# An antibody Fv against a pneumococcal DapH/DapD/GlmU-related protein

Our target is a DapH/DapD/GlmU-related protein from Streptococcus pneumoniae: MTIQHHVTLGIKNDDRIIIGENCFIGAYAFILGNVKIGANSKIGAGTIVLHDVPDGSTVVNPVELKALASEANVQ

And here is the antibody Fv we start from: VH: QVQLVQSGAEVKKPGASVKVSCKVSGYSFNYLVFHWVRQAPGKGLEWMGGFFPRADKAIYAQKFQGRVTMTEDTSTDTAYMELSSLRSEDTAVYYCATLISGESETPGLDPWGQGTLVTVSS VL: QSVVTQPPSVSAAPGQKVTISCSGSSSNIGSYAVSWYQQLPGTAPKLLIYDNNKRPSGIPDRFSGSKSGTSATLGITGLQTGDEADYYCGTYDSSIDDDVFGGGTKLTVL

Folding the sequences together gives this model.
């Protein structure tokens, strides 16, 4: 398991975070809440994780988030 | 795409403070990680710190501990860097930048703001 | 800041190849990924390479990156006069808990 610099694991005292075998957590990532990160997963730098991650996943922030957030009034 | 637009140039006296703004468009502000980097005239790039709006958390470079504050205003999608107790050696261009979302391991900073010149003179 | 070092300048003729080095230690380049930035005169830096050897969209493949041990290298082939710029490496250094940049390398295309 590799955790890069400035990763935040939980905000609340009772947050339970479980990280499976051979996971990689990129720099500045945030893992918040009661979350299980499945084995062999990769969390990209700066990624915010709020829900369980299945085994063998690669997780990043939504690529199209700007379109959803800033252009919500445009088709 | 993502654009960072910074406030205009400033001239300050030694001992004063300066607050530089960085307004974001084209992405959800709370999903960005902001970095502040400065460059003195004719010199290289110097990292000042990082700010995480979603967690309201800042990490400051050792050199600037105690003099720098990084904040935000989510109602205007704007990040701020304030540097206090200014000295002549603080004369520099101040940049905001964000990290690339993706399969990166360590942040590559993209995009960058246009830079803000701060001149500290008596 | 000299935790990572770069040559102050390099030069080569148009069409040639140049490499720019970034030398560090086990607390930075030896342990953490390297990025490279181009700064054209009077402009903000622009990301060329991240995660040692990956190019963002829009960066041509004549820019390449590699890392071996505690050193990283930016390669530029097919040099153009528009490549005259300052080039910086960046990484994380665990000994001071800071992101750091190399001192920069001025590329002159003669």
């Amino acid at each position: 398991m590799t955790i890069q610099h400035h990763v935040t694991l939980g905000i609340k005292n009772d947050d339970r975070i479980i990280i499976g075998e051979n996971c990689f957590i990129g720099a500045y990532a945030f893992i918040l809440g009661n979350v299980k990160i499945g084995a062999n997963s990769k969390i990209g730098a700066g990624t915010i994780v709020l829900h369980d991650v299945p085994d063998g996943s690669t997780v990043v922030n939504p690529v199209e988030l700007k379109a959803l957030a800033s252009e919500a009034n445009v088709q | 795409q993502v654009q960072l637009v910074q406030s205009g140039a400033e001239v300050k006296k030694p001992g004063a403070s300066v607050k530089v703004s960085c307004k974001v468009s084209g992405y959800s502000f709370n999903y960005l990680v902001f970095h502040w980097v400065r460059q003195a005239p004719g010199k290289g790039l110097e990292w000042m710190g990082g700010f995480f709006p979603r967690a309201d958390k800042a990490i400051y470079a050792q050199k600037f501990q105690g003099r720098v504050t990084m904040t935000e205003d989510t109602s205007t999608d704007t990040a701020y860097m304030e540097l206090s107790s200014l000295r002549s050696e603080d004369t520099a261009v101040y940049y905001c930048a964000t990290l690339i979302s993706g399969e990166s391991e360590t942040p590559g900073l993209d995009p960058w703001g246009q830079g803000t010149l701060v001149t500290v003179s008596s | 800041q000299s935790v990572v070092t770069q040559p102050p300048s390099v030069s080569a003729a148009p069409g040639q190849k140049v490499t720019i080095s970034c030398s560090g230690s086990s607390s930075n380049i030896g342990s953490y990924a390297v990025s490279w930035y181009q700064q054209l005169p009077g402009t903000a830096p622009k990301l060329l390479i991240y995660d040692n050897n990956k190019r963002p969209s829009g960066i041509p493949d004549r820019f390449s990156g590699s890392k071996s041990g505690t050193s990283a290298t930016l390669g530029i082939t097919g040099l153009q006069t528009g490549d005259e710029a300052d080039y910086y490496c960046g990484t994380y250094d665990s000994s001071i808990d800071d992101d750091v940049f190399g001192g920069g390398t001025k590329l002159t295309v003669l």

The site is mostly loops, around H5, Y28, K42 to I48, and T58 to E64, with F30 on a strand. Target residues carry no prefix, while H: and L: mark the binder's heavy and light chains, each numbered sequentially. Every structure I describe, and every gain, loss or tie, is computed rather than measured. Each step modifies the baseline, the best design so far.

## The heavy-chain loops and the middle of the site

We begin with H:F52R/E103D/S104G, which likely favors complex formation. The starting design cannot be placed reliably on the target, but this one can. H:R52 hydrogen-bonds to the backbone of Y28 and G46 and lies against F30 and I48. H:D103 bonds to K42 through its backbone, and H:G104 grazes G44 and A45. Arginine plausibly suits a spot where exposed carbonyls border greasy side chains, though the three swaps share the credit. All three go forward.

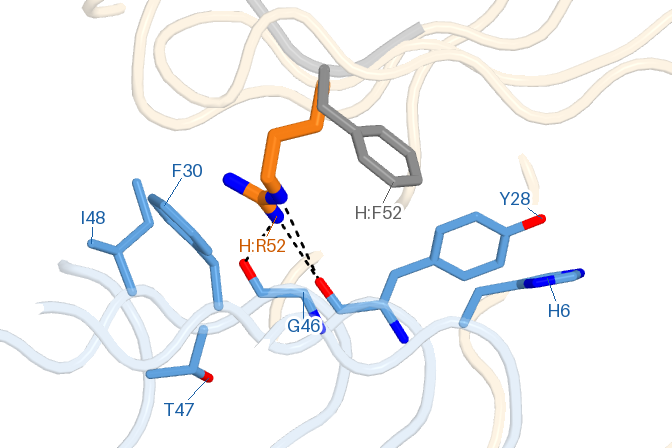
H:F52R is shown with the old side chain gray, the new one orange, and target residues including Y28, F30, G46 and I48 blue. Throughout, dashed lines are the polar contacts of just the one model drawn; the discussion ignores those that don't recur across predictions.

Here's my read on H:R52P with L:Y32F/Y92F: probably a loss in affinity. The model no longer settles on a pose. Proline cannot supply the arginine's hydrogen bonds, which is my main suspicion. But L:Y32, at the fringe of Q4 and H5, and L:Y92, resting on H5, also lose their hydroxyls. We keep the baseline.

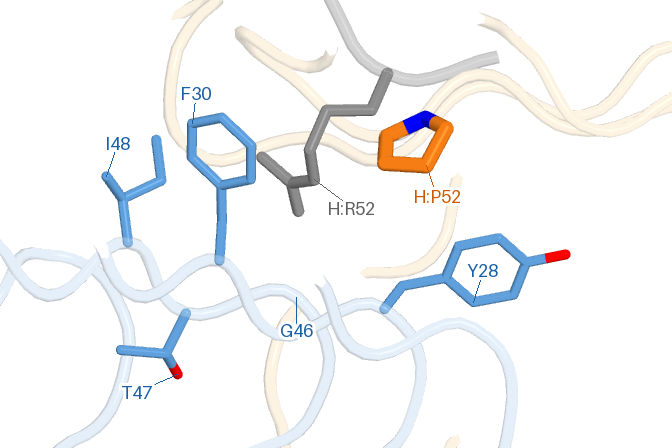
H:R52P appears beside Y28, F30, G46 and I48.

In the H:D103W variant, binding is predicted to be about as strong as in the baseline. This CDR-H3 position trades its backbone bond to K42 for contact with T58. Elsewhere, H:L99 meets A45, while H:Y27 and H:Y31 leave target residue L65. The gains and losses may simply cancel, and the aspartate stays.

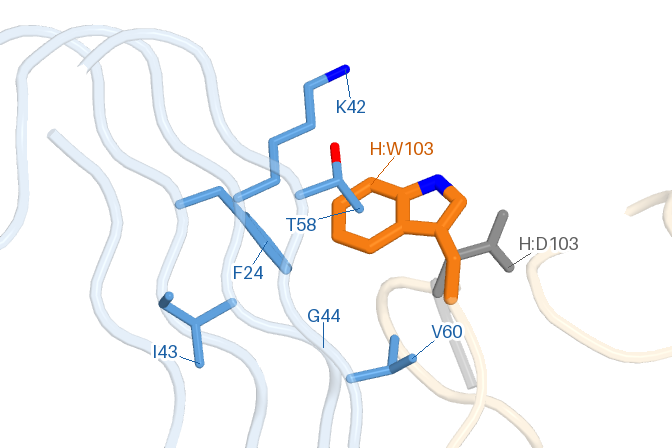
H:D103W is drawn with F24, K42, T58 and V60.

Next comes H:S101L with L:Y92M/D97A, and computed affinity falls far below the baseline. Beforehand, H:S101 hydrogen-bonds to the backbone of N61, L:Y92 leans on H5, and L:D97 skims H6. Afterward, there is no trustworthy pose to inspect. Leucine lacks serine's hydroxyl and may crowd the loop, but I can't separate that from the light-chain swaps. None is kept.

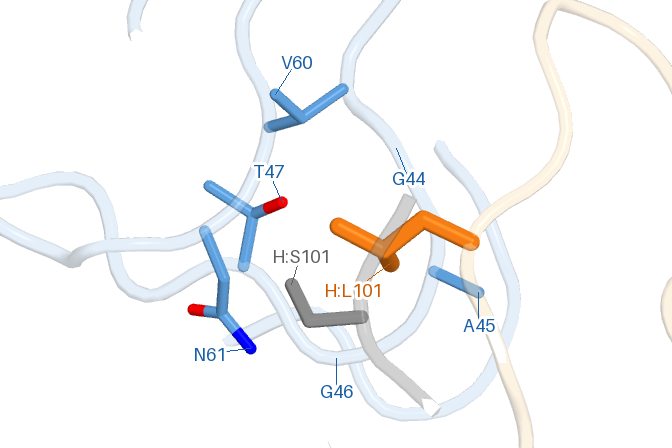
H:S101L is seen near A45, G46, V60 and N61.

## Around H5 and H6, and along CDR-H3

Now it is H:I59N under evaluation, and the result is a predicted tighter binder than the baseline. Both side chains sit against H6 from CDR-H2. The differences lie elsewhere: L:D97 gains a hydrogen bond to H6, and H:P107 eases off A45. I infer that a polar neighbor suits this histidine, perhaps helping it pair with the aspartate. This is our new baseline.

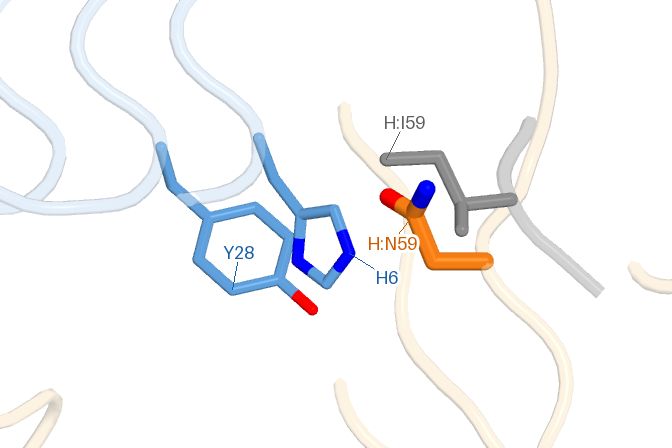
H:I59N is shown with H6 and Y28.

H:N59I/S101L/G104D likely disfavors complex formation, and by a lot. No dependable pose remains. Besides undoing the last swap, this step removes the serine that bonds to N61 and adds a charged side chain where H:G104 pairs backbone to backbone with A45. Both variants containing H:S101L have now lost their pose, which is suggestive, though neither tests it alone. The baseline stands.

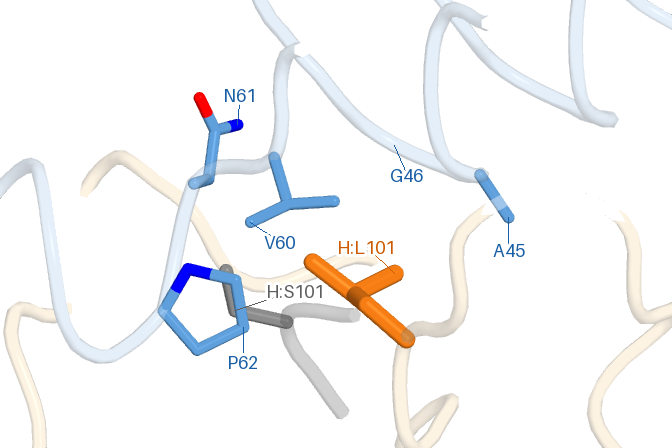
H:S101L appears with A45, G46, N61 and P62.

My read on H:P107G is a probable gain in affinity. The proline only brushes A27, and the glycine only brushes A45. Next door, however, H:T106 gains a hydrogen bond to Q4, while H:S101 gives up its bond to N61. Removing the proline ring may let CDR-H3 settle more comfortably. We carry the glycine forward.

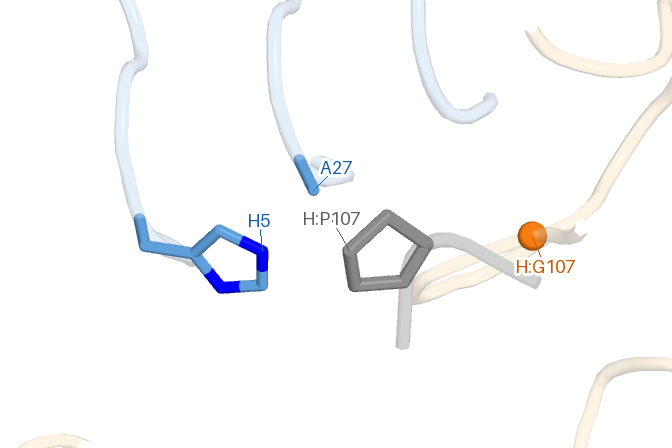
H:P107G is drawn alongside H5 and A27.

## CDR-H1 and the surfaces around I48 and Y28

With H:Y31E/S101G and L:D99E, the modelled hold on the target is weaker than the baseline's. H:Y31 covers I48, N61 and P62 and makes a backbone hydrogen bond to N61; glutamate keeps only I48. H:Y27 also loses its bond to P62, although it picks up V63. H:G101 hardly reaches A45, and L:E99 adds hydrogen bonds to H5 and Y28. Those apparently cannot make up for the missing ring, and we keep the baseline.

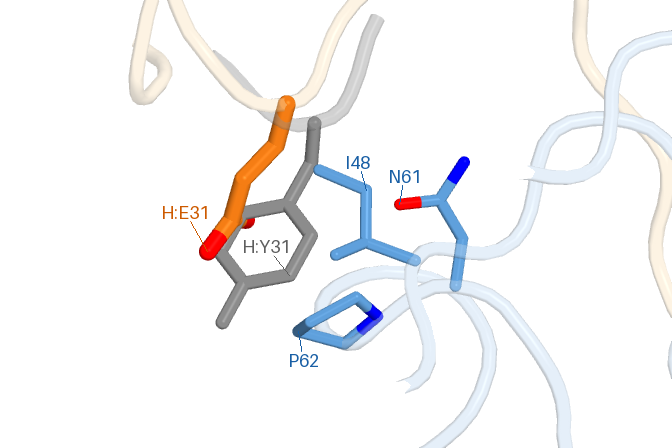
H:Y31E is shown with I48, N61 and P62.

Take H:H35S/G50F/E105Y: predicted affinity drops sharply. H:H35 rests on Y28, whereas serine makes no lasting contact. H:F50 reaches H6 and Y28, but H:R52 loses I48 and H:N59 loses H6, so the new ring may be crowding its neighbors. H:Y105 retains the F24 contact and the backbone bond to A27, but not glutamate's salt bridge to K42. Any of these could matter, and all three swaps are dropped.

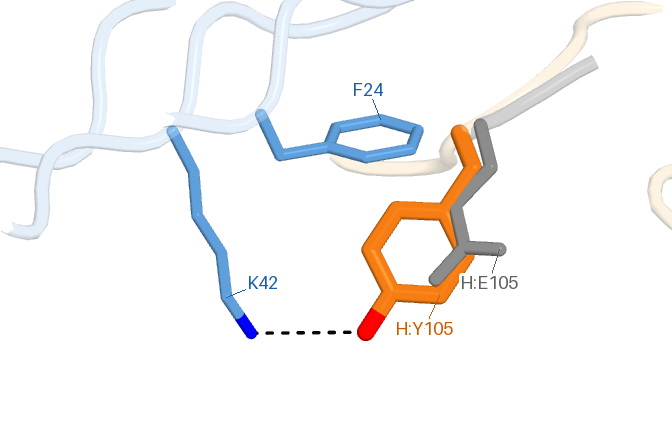
H:E105Y appears next to F24 and K42.

We turn to H:N30W/G107I with L:D97E, which is expected to bind more loosely than the baseline. Tryptophan turns a glancing contact with I48 into a fuller one, and isoleucine meets Y28. Yet L:E97 loses the aspartate's hydrogen bond to H6, and H:T106 loses its bond to Q4. Added bulk seems poor compensation for those bonds, or for glycine's flexibility. Nothing carries forward.

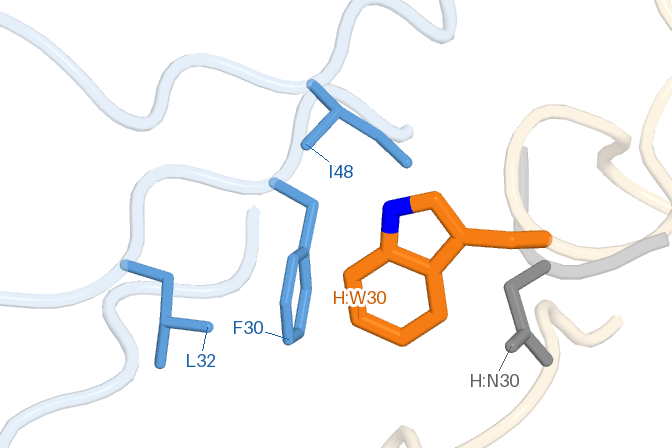
H:N30W is drawn with target residues F30, L32 and I48.

## Where the two chains meet H5 and Y28

H:S101G with L:D99E likely leaves complex formation about where it was. Glutamate, one carbon longer, hydrogen-bonds to H5 and Y28, which aspartate scarcely reaches. H:T106 exchanges its Q4 bond for contacts with H5 and A27, and H:G101 stays peripheral. The baseline is unchanged, but we learn something: these same swaps fare worse with H:Y31E added, which ties that earlier loss to replacing the tyrosine.

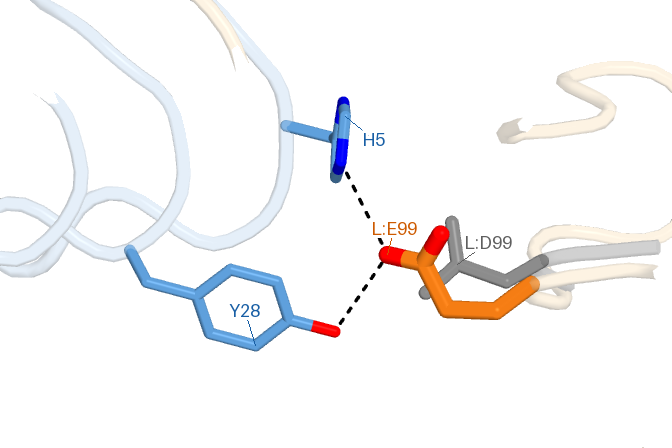
L:D99E is shown beside H5 and Y28.

Here's my read on H:G50A with L:D99E: probably a gain in affinity. The glutamate makes the same bonds, and H:T106 shifts as before. Now, though, alanine sets a methyl group against Y28, which glycine only grazes. Comparison with the previous step points to the alanine, although H:S101 also differs and the two swaps may cooperate. Recalling H:G50F, I suspect a gap with room for only a small group. Both swaps enter the baseline.

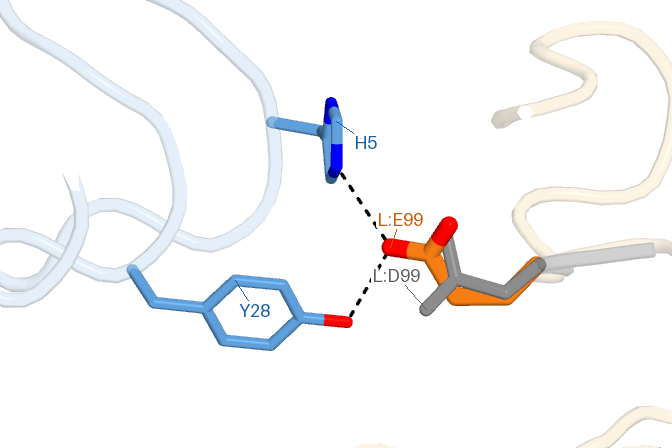
L:D99E, here in the variant with H:G50A, is drawn with H5 and Y28.

## The K42 and N61 side of the site

In the H:G104T variant, predicted binding roughly matches the baseline. The backbone pairing with A45 survives, and threonine adds its own hydrogen bond to that residue's backbone. H:D103 trades its backbone bond to K42 for a salt bridge and contact with K42 and T58. The contacts don't explain why this brings no gain. Glycine stays.

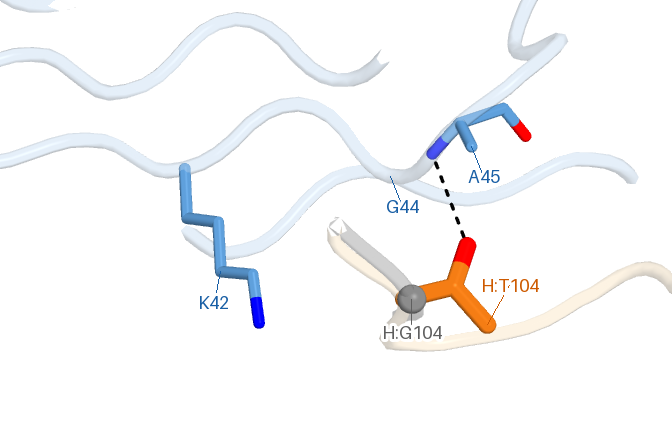
H:G104T appears with K42, G44 and A45.

For H:E105D with L:Y92K, computed affinity is greatly decreased. Aspartate keeps the F24 and A27 contacts and even forms a salt bridge to K42 that the current baseline lacks. Lysine touches both H5 and H6. The losses lie elsewhere: H:Y27 leaves E64, H:R52 leaves I48, and H:T106 leaves H5. Perhaps the shorter acid, or a positive charge replacing the ring on H5, shifts the whole fit. Neither swap is kept.

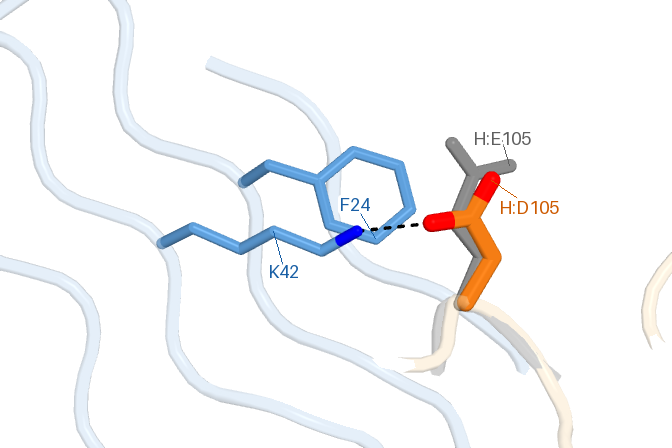
H:E105D is shown with F24 and K42.

Now consider H:Y31S/N59I with L:D97N, modelled as a far looser binder than the baseline. Serine merely skims G46, I48 and N61, losing the tyrosine's broad contact, and H:Y27 slips off E64. L:N97 no longer hydrogen-bonds to H6. New contacts from H:I59 to Y28 and H:S101 to A45 apparently don't compensate. This fits the earlier steps, though I can't apportion the loss, and the baseline holds.

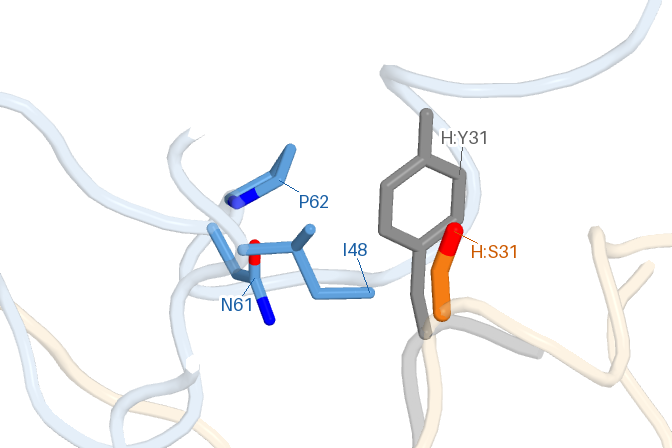
H:Y31S is drawn with I48, N61 and P62.

## The interface as a whole

The best design carries H:G50A/F52R/I59N/E103D/S104G/P107G and L:D99E. It is predicted to bind far better than the start, with a confidently modelled interface.

Here is its sequence: VH: QVQLVQSGAEVKKPGASVKVSCKVSGYSFNYLVFHWVRQAPGKGLEWMGAFRPRADKANYAQKFQGRVTMTEDTSTDTAYMELSSLRSEDTAVYYCATLISGDGETGGLDPWGQGTLVTVSS VL: QSVVTQPPSVSAAPGQKVTISCSGSSSNIGSYAVSWYQQLPGTAPKLLIYDNNKRPSGIPDRFSGSKSGTSATLGITGLQTGDEADYYCGTYDSSIDDEVFGGGTKLTVL

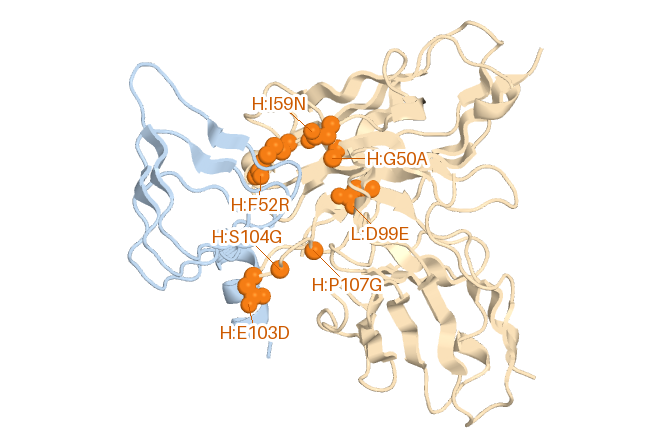
The whole final complex shows the target in pale blue, the binder in pale orange, and side chains that differ from the start as orange spheres.

So what does this target want? The predictions favor tyrosine at H:31 across I48, N61 and P62, asparagine over isoleucine at H:59 beside H6, and flexible glycine at H:107. Those have the cleanest evidence.

From combined swaps, they also favor arginine at H:52, reaching the backbone of Y28 and G46, and a small alanine at H:50, joining H:H35 against Y28. In the favored design, H:103 to H:105 offer backbone hydrogen bonds to K42, A45 and A27, while L:Y92, L:D97 and L:E99 meet the histidines H5 and H6 with a ring and two acids.

The predictions argue against removing the ring at H:31 and, less certainly, against proline at H:52, bulk at H:50 or H:101, and replacing H:E105, L:Y92 or L:D97. Above all, they favor preserving these anchors over simply adding contacts.